Sequence changes in a minibinder against a C_GCAxxG_C_C family protein

The target is a C_GCAxxG_C_C family protein from Bacteroidota, and the binder is a 93-residue minibinder.

Target sequence: MKGKTQKDFNAMSKSEQALSLFKNGYNCAQAILVAFANEAGVDAEMAFSMASGLGGGVGRTQNICGAINAGAIVLGMRLGRYQPGDNDAKNDVAYLVGQFVSECRKELGSTNCHELLKIDINNLRLKKQAADSGHLAMVCNNAVSKSAEILERFLAEKPIDD

Starting binder sequence: QRKLSIAEQLALGDKIREAIAALPPSQRDDQGEFIIESLAGHHSASLRKGLTAKEELEKFLSFLEKKLKKFPDSASLKAAIEVVQAKLKELSQ

A model of the two together, with the target as the first chain:
């Protein structure tokens, strides 16, 4: 991170904030949720903890990308607080999150961790080779950055109380 | 009395990476990524416990020193310890 203060960090784009977190030991889901913690209405510790199991495409099963999954959480926390039985609100949130996931799929080519990486991250030899070649960083930095960009746009288009 | 900010935690992580990258190839080991991941997790736990910046870094320093006892030849751990010690000295000024 080039900034030395919290003010400098906060002035970075959301994409830059998320990428800095990802490069500094946060998993891809944590990187998104911590970068957007204020928007989600949670503190950074809660964001870290909530997203802790979502890396590696949920618990390293390489299903949905952690960055995309965390983005869905942020949208739900920001825009999806509705009373039980409010089917219109329920449907609106599902539609919005579905649109977010679809935008991520279009931009990245897939929302699935294994499809993006094309290697089994539970095979430690293959994971190390992909890390050493820069392949993991190339794929996952892009997923984090693009998911943050798309998420920020979705939040700007659907504010609830700013 | 103040807490360590996330920006300070990320800057500390960057300094640790720089110090490890500056090591001669003959001294490289596999501890660097573990150290960086541990710092992120420790920061989250320290916030949960309400630790001051000084308390947080003192506890992280202790954690690194324990790890160094188990891996006494780790240049990465030694480098990280020096960076954390420097930050602690800075906080005392």

All structures and effects described here are computed: each effect comes from how a structure prediction model rates the interface, and no experiment has confirmed any of them.

The first variant has two changes in the binder, leucine 10 to phenylalanine and arginine 48 to phenylalanine. Leu10, on the first helix, packs against target Met1, Phe9, Leu21 and Asn24. Arg48, on the second helix, forms a salt bridge with target Glu45 and a hydrogen bond to target Ser49. Computed binding goes down sharply, and the starting design remains the parent sequence. The model finds no reliable placement for either new side chain, so there are no new contacts to read. Losing the positive charge opposite Glu45 may contribute, but the pair cannot be separated here.

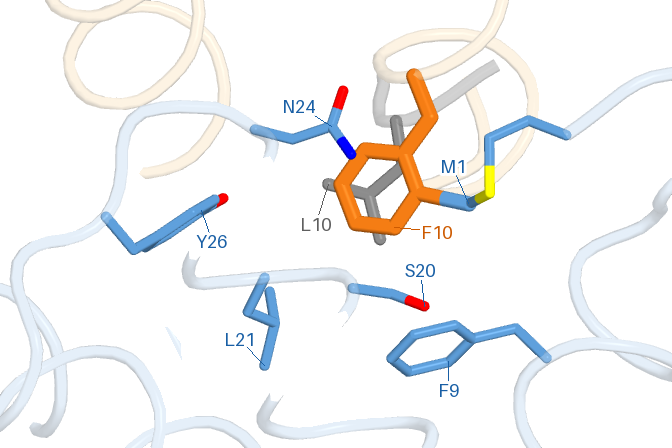
Binder leucine 10 to phenylalanine, with the old side chain in gray, the new one in orange and target residues, including Phe9, Leu21 and Asn24, in blue. These views use one predicted model apiece and draw its polar contacts as dashes; the text follows the consensus of the predictions, so the two can differ.

The next variant combines alanine 7 to methionine with leucine 10 to phenylalanine, both on the binder's first helix. Ala7 packs on target Thr5, Gln6 and Phe9, and its backbone hydrogen-bonds to Gln6. Leu10 has the contacts already described. Again there is a large drop in computed binding, and the parent sequence stays unchanged. Met7 reaches target Lys4, Thr5 and Phe9 but loses the bond to Gln6, while Phe10 keeps most of leucine's contacts. Nearby, binder Ser5 and Ile6 lose their contacts with Gln6, and Asp14 loses a hydrogen bond to Asn24. The added bulk probably disturbs a close fit, though either change could be responsible.

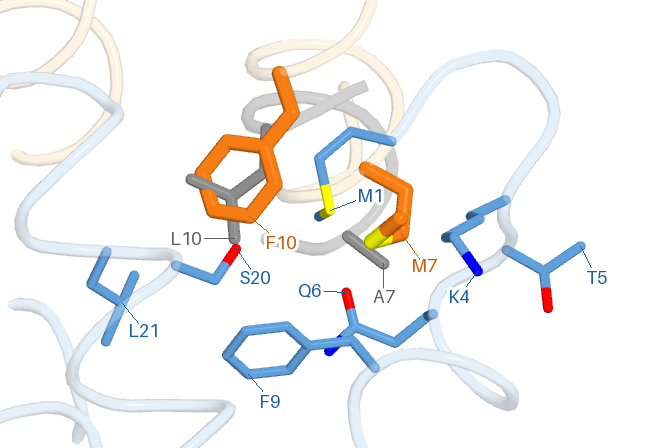
Binder leucine 10 to phenylalanine and alanine 7 to methionine, near target Lys4, Gln6, Phe9 and Leu21.

Two changes on the second helix follow: alanine 40 to valine and arginine 48 to histidine. Ala40 lies against target Gly25 and Tyr26, and Arg48 pairs with Glu45 as before. Computed binding falls a long way, so neither change is kept. Val40 holds its old contacts and adds target Phe48, whereas His48 still packs on Glu45 but has neither the salt bridge nor the bond to Ser49. Histidine is a weaker carrier of positive charge than arginine, which may matter beside a glutamate; the share due to valine is unknown.

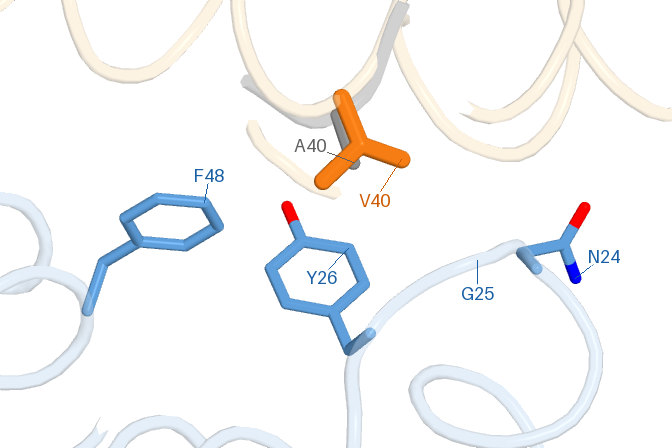
Binder alanine 40 to valine, near target Gly25, Tyr26 and Phe48.

Alanine 11 to glutamate is a single change on the first helix. Ala11 sits at the edge of the interface, only just within reach of target Met1 and Gly3. Computed binding goes up, and Glu11 becomes part of the parent sequence. The new side chain lies near target Lys2, Gly3 and Lys4, still with only light contact, and binder Arg17 gains a hydrogen bond to Asn24. A negative charge close to two lysines is a plausible source of the gain.

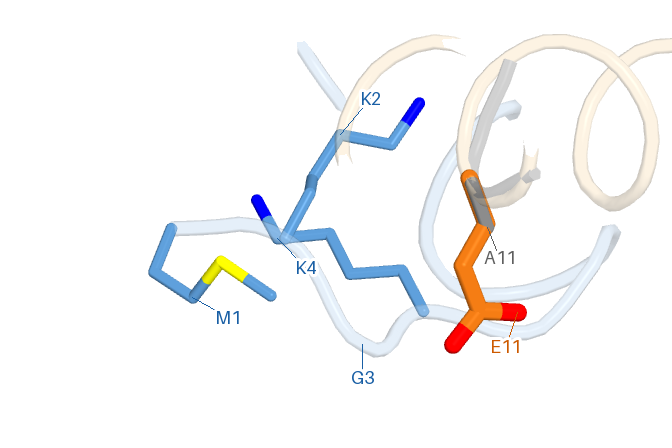
Binder alanine 11 to glutamate, near target Met1, Lys2, Gly3 and Lys4.

Aspartate 14 to tyrosine tests another position on the first helix. Asp14 hydrogen-bonds to target Asn24 through both its side chain and its backbone. With tyrosine there, computed binding drops steeply, and the parent sequence keeps Asp14. Tyr14 packs on target Met1, but both bonds to Asn24 are gone, along with Arg17's bond to that residue and the packing of binder Gln9 on Tyr26. The likely reason is that a large aromatic ring cannot replace a small, charged hydrogen-bonding group here.

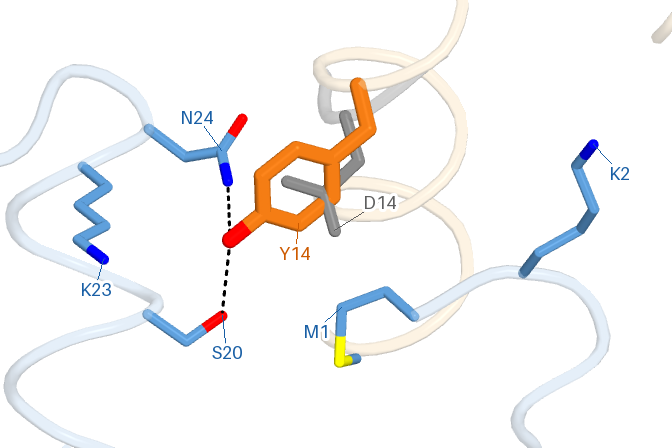
Binder aspartate 14 to tyrosine, near target Met1, Lys23 and Asn24.

On the second helix, glutamate 37 to arginine reverses a charge. Glu37 makes only slight contact with target Gly25. The variant's computed binding is much lower, and the change is dropped. Arg37 touches Gly25 just as lightly. Elsewhere, binder Ile6 and Leu47 gain packing on target Phe48, and Leu47 also on Glu45, while Asp14 and Arg17 each lose a hydrogen bond to Asn24. Those losses may account for part of the fall, but the contacts at position 37 itself do not explain it.

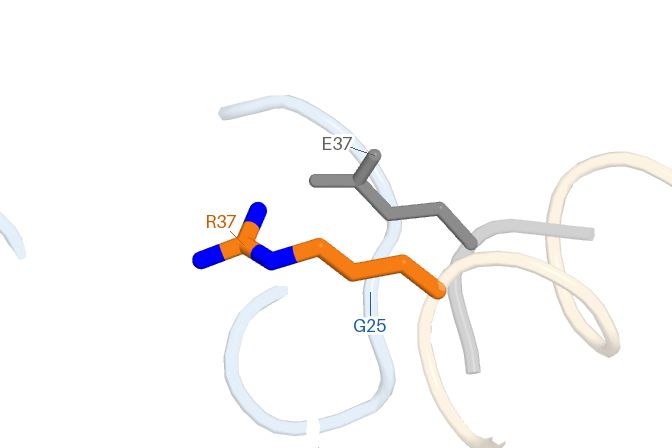
Binder glutamate 37 to arginine, near target Gly25.

Leucine 10 to phenylalanine now appears alone, in the parent sequence carrying Glu11. Leu10 packs on target Phe9, Ser20, Leu21 and Asn24. Computed binding again goes down by a large margin, and leucine stays. Phe10 keeps all four contacts and adds Met1, yet Asp14 loses both of its hydrogen bonds to Asn24. More contact is therefore not enough: the bulkier ring probably costs the neighboring polar contacts.

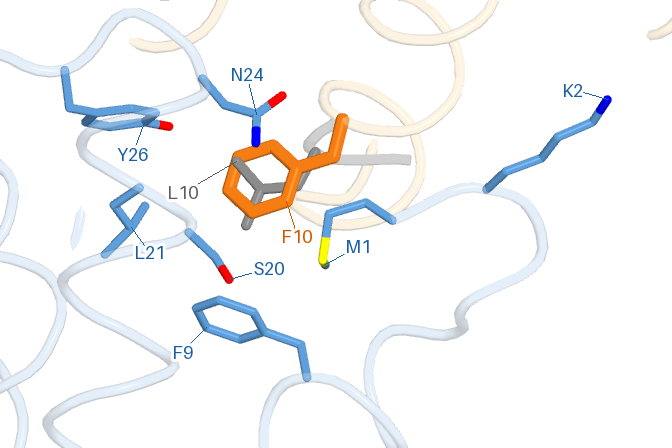
Binder leucine 10 to phenylalanine, near target Met1, Phe9, Leu21 and Asn24.

The next variant pairs lysine 15 to glutamate with glutamate 37 to aspartate. Lys15, on the first helix, has no steady contact with the target, and Glu37 has only its light touch on Gly25. Computed binding goes down, less severely than in the previous variant, and the parent sequence is unchanged. Neither new residue gains a contact, although binder Glu8 now packs on target Met1. The contacts do not explain this result.

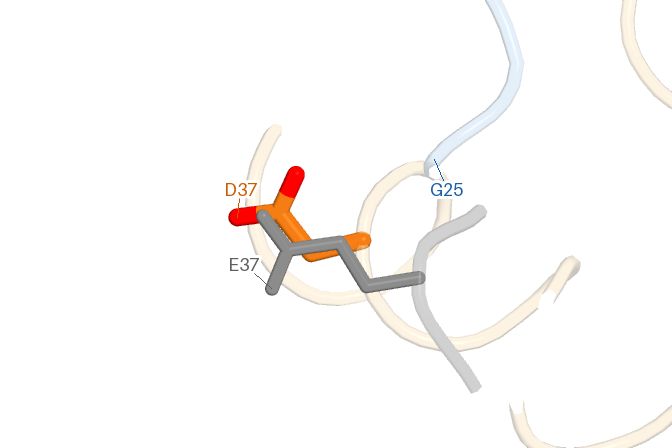
Binder glutamate 37 to aspartate, near target Gly25.

Glutamine 9 to lysine comes together with leucine 47 to isoleucine. Gln9, on the first helix, packs on target Tyr26 and hydrogen-bonds to it; Leu47, on the second, barely meets Glu45. The result is a large fall in computed binding, and both original residues remain. Lys9 still packs on Tyr26, but its hydrogen bond now goes to the backbone of Asn24. Ile47 packs more firmly on Glu45. Losing the polar link to Tyr26 may be the cost, though the two changes are not separated.

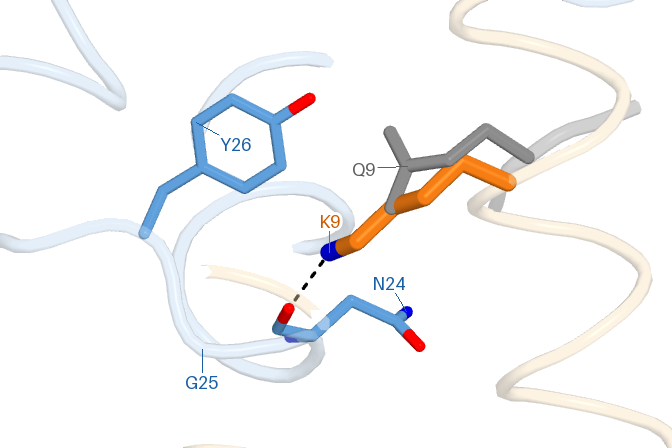
Binder glutamine 9 to lysine, near target Asn24, Gly25 and Tyr26.

Two first-helix changes are tried next, alanine 7 to lysine and lysine 15 to threonine. Ala7 packs on target Phe9 and its backbone bonds to Gln6; Lys15 remains without steady contact. Computed binding is far below that of the parent sequence, which is kept. Lys7 still packs on Phe9 but loses the bond to Gln6, and Thr15 gains nothing. Leu10 also loses Ser20, and Asp14 its backbone bond to Asn24. A long side chain in alanine's place is a likely cause, with some doubt left by the second change.

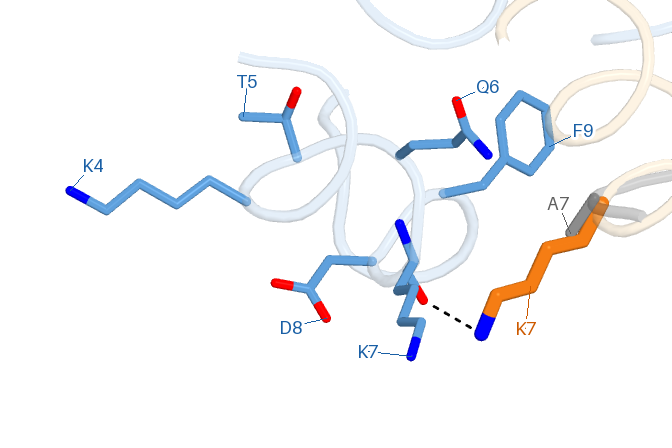
Binder alanine 7 to lysine, near target Thr5, Gln6 and Phe9.

Isoleucine 6 to leucine and isoleucine 36 to methionine exchange greasy residues for others of similar character. Ile6, on the first helix, packs on target Phe9, and Ile36, on the second, packs on Asn24. Computed binding rises, and both changes enter the parent sequence. Leu6 packs on Phe9 and also Leu21, and its backbone hydrogen-bonds to Gln6. Met36 keeps its contact with Asn24. The wider greasy contact at position 6 may help, but the gain belongs to the pair.

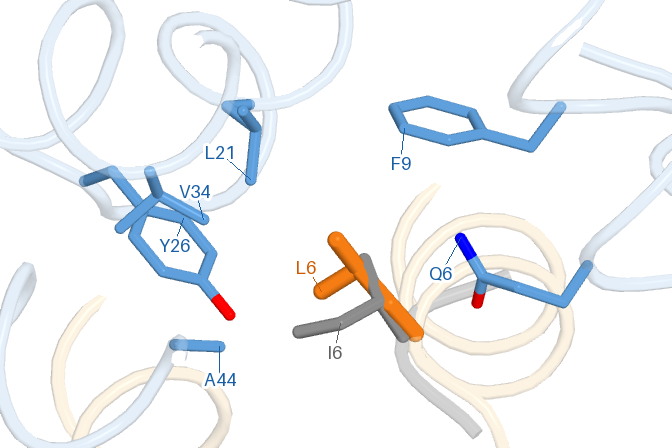
Binder isoleucine 6 to leucine, near target Gln6, Phe9 and Leu21.

Aspartate 14 to leucine and arginine 17 to glutamate change two polar positions on the first helix. Asp14 holds target Asn24 through side chain and backbone, while Arg17 bonds to Asn24 and to the backbone of Lys23. A steep decline in computed binding follows, and the parent sequence stands. Leu14 only grazes Asn24 and Glu17 only grazes Lys23, with all those hydrogen bonds lost. Leucine's side chain cannot form hydrogen bonds, a probable part of the loss.

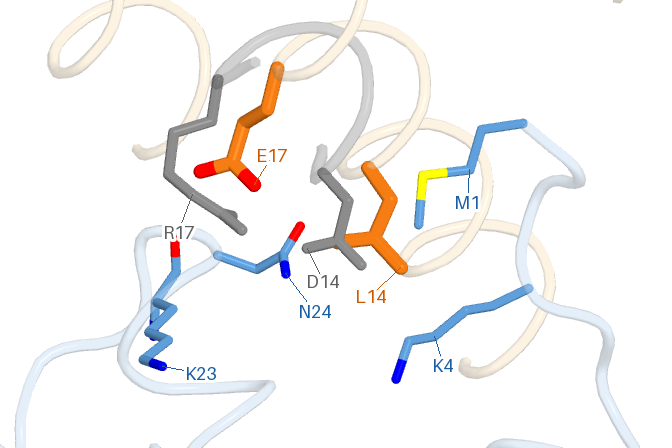
Binder aspartate 14 to leucine and arginine 17 to glutamate, near target Lys23 and Asn24.

Aspartate 30 to isoleucine is a single change in the loop between the helices. Asp30 forms a salt bridge with target Lys128. Computed binding goes down, and aspartate is retained. Ile30 has no steady contact with the target. Glu11 meanwhile packs on Gly3 and hydrogen-bonds to the backbone of Lys4, but this does not make up the difference. The lost charge pair is the simplest explanation.

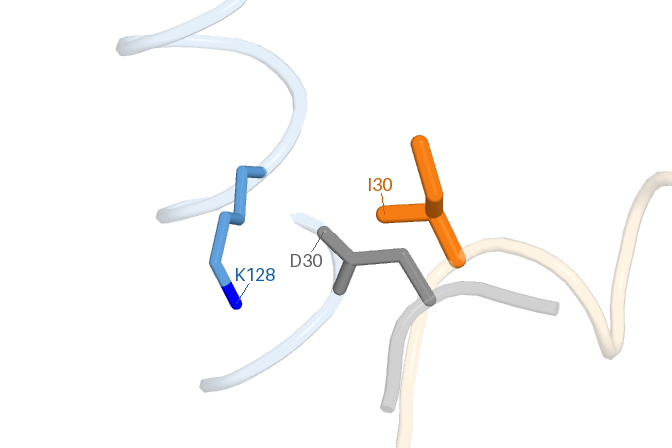
Binder aspartate 30 to isoleucine, near target Lys128.

On the second helix, glutamate 37 to aspartate is joined by arginine 48 to tyrosine. Glu37 lightly touches Gly25, and Arg48 packs on Glu45. Computed binding falls heavily, leaving the parent sequence as it was. Asp37 and Tyr48 make the same listed contacts as the residues they replace, so contacts alone do not explain the drop. Tyrosine's lack of positive charge near Glu45 may be a factor.

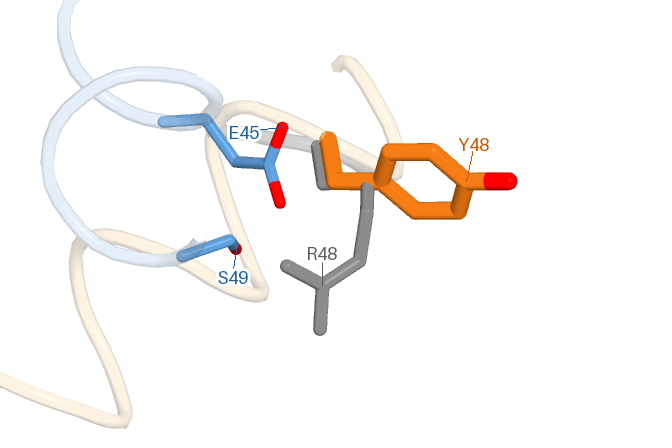
Binder arginine 48 to tyrosine, near target Glu45 and Ser49.

Glutamate 11 to aspartate is combined with serine 44 to alanine. Glu11 lies lightly against target Lys2, and Ser44, on the second helix, packs on Phe48. Computed binding stays about level, so the parent sequence is not replaced. Asp11 packs on Gly3 and Lys4 and hydrogen-bonds to the backbone of Lys4; Ala44 still packs on Phe48. Keeping the negative charge at position 11 may be why little changes.

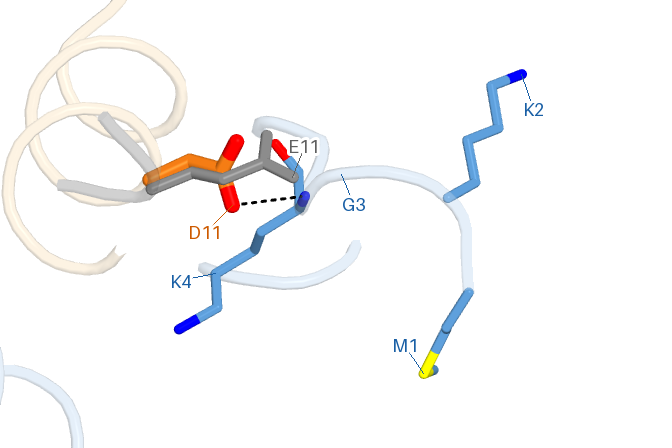
Binder glutamate 11 to aspartate, near target Lys2, Gly3 and Lys4.

Glutamine 9 to asparagine and serine 44 to methionine change one residue on each helix. Gln9 packs on and hydrogen-bonds to Tyr26, while Ser44 packs on Phe48. Computed binding goes up, and both changes are carried into the parent sequence. Asn9 keeps the hydrogen bond to Tyr26, and Met44 spreads over target Tyr26, Ala44, Glu45 and Phe48. Leu10 also gains Tyr26, and Glu11 gains Gly3 and the backbone of Lys4. Methionine's larger greasy surface probably helps, although the pair shares the gain.

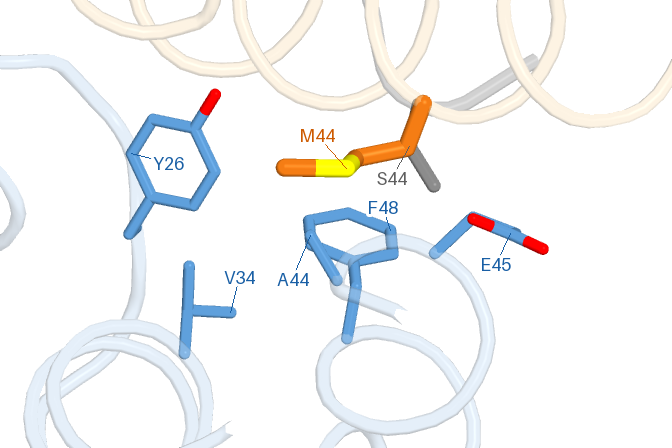
Binder serine 44 to methionine, near target Tyr26, Ala44, Glu45 and Phe48.

This last variant is the overall best, with computed binding far above that of the starting design. It carries Leu6, Asn9, Glu11, Met36 and Met44.

Final binder sequence: QRKLSLAENLELGDKIREAIAALPPSQRDDQGEFIMESLAGHHMASLRKGLTAKEELEKFLSFLEKKLKKFPDSASLKAAIEVVQAKLKELSQ

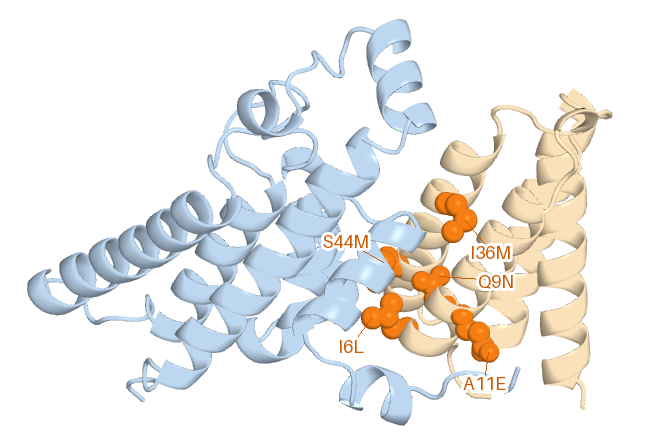
The whole final complex, with the target in pale blue, the binder in pale orange and the side chains that differ from the start as orange spheres.

The predictions favor a binder whose first helix offers a greasy face to target Phe9 and Leu21, with leucine at positions 6 and 10. Phenylalanine at 10 is strongly disfavored even alone. Position 7 appears to need a small residue: methionine and lysine both accompany large losses, though always beside another change. Position 9 seems to want a polar side chain that keeps its hydrogen bond to Tyr26.

Aspartate at 14 is the clearest polar requirement, because it holds Asn24 and tyrosine alone is costly. A negative charge at 11 suits the stretch around Lys2 and Lys4, and Asp30 is worth keeping for Lys128. On the second helix, Met44 offers broad greasy contact around Tyr26 and Phe48, while methionine at 36 is acceptable beside Asn24; both come from paired changes. Arginine at 48 looks valuable opposite Glu45, since phenylalanine, histidine and tyrosine all appear in much weaker variants, but none was tried alone. Glutamate at 37 should not become arginine, even though its contacts do not show why. Above all, the predictions advise against adding bulk or contacts at the expense of the hydrogen bonds to Asn24.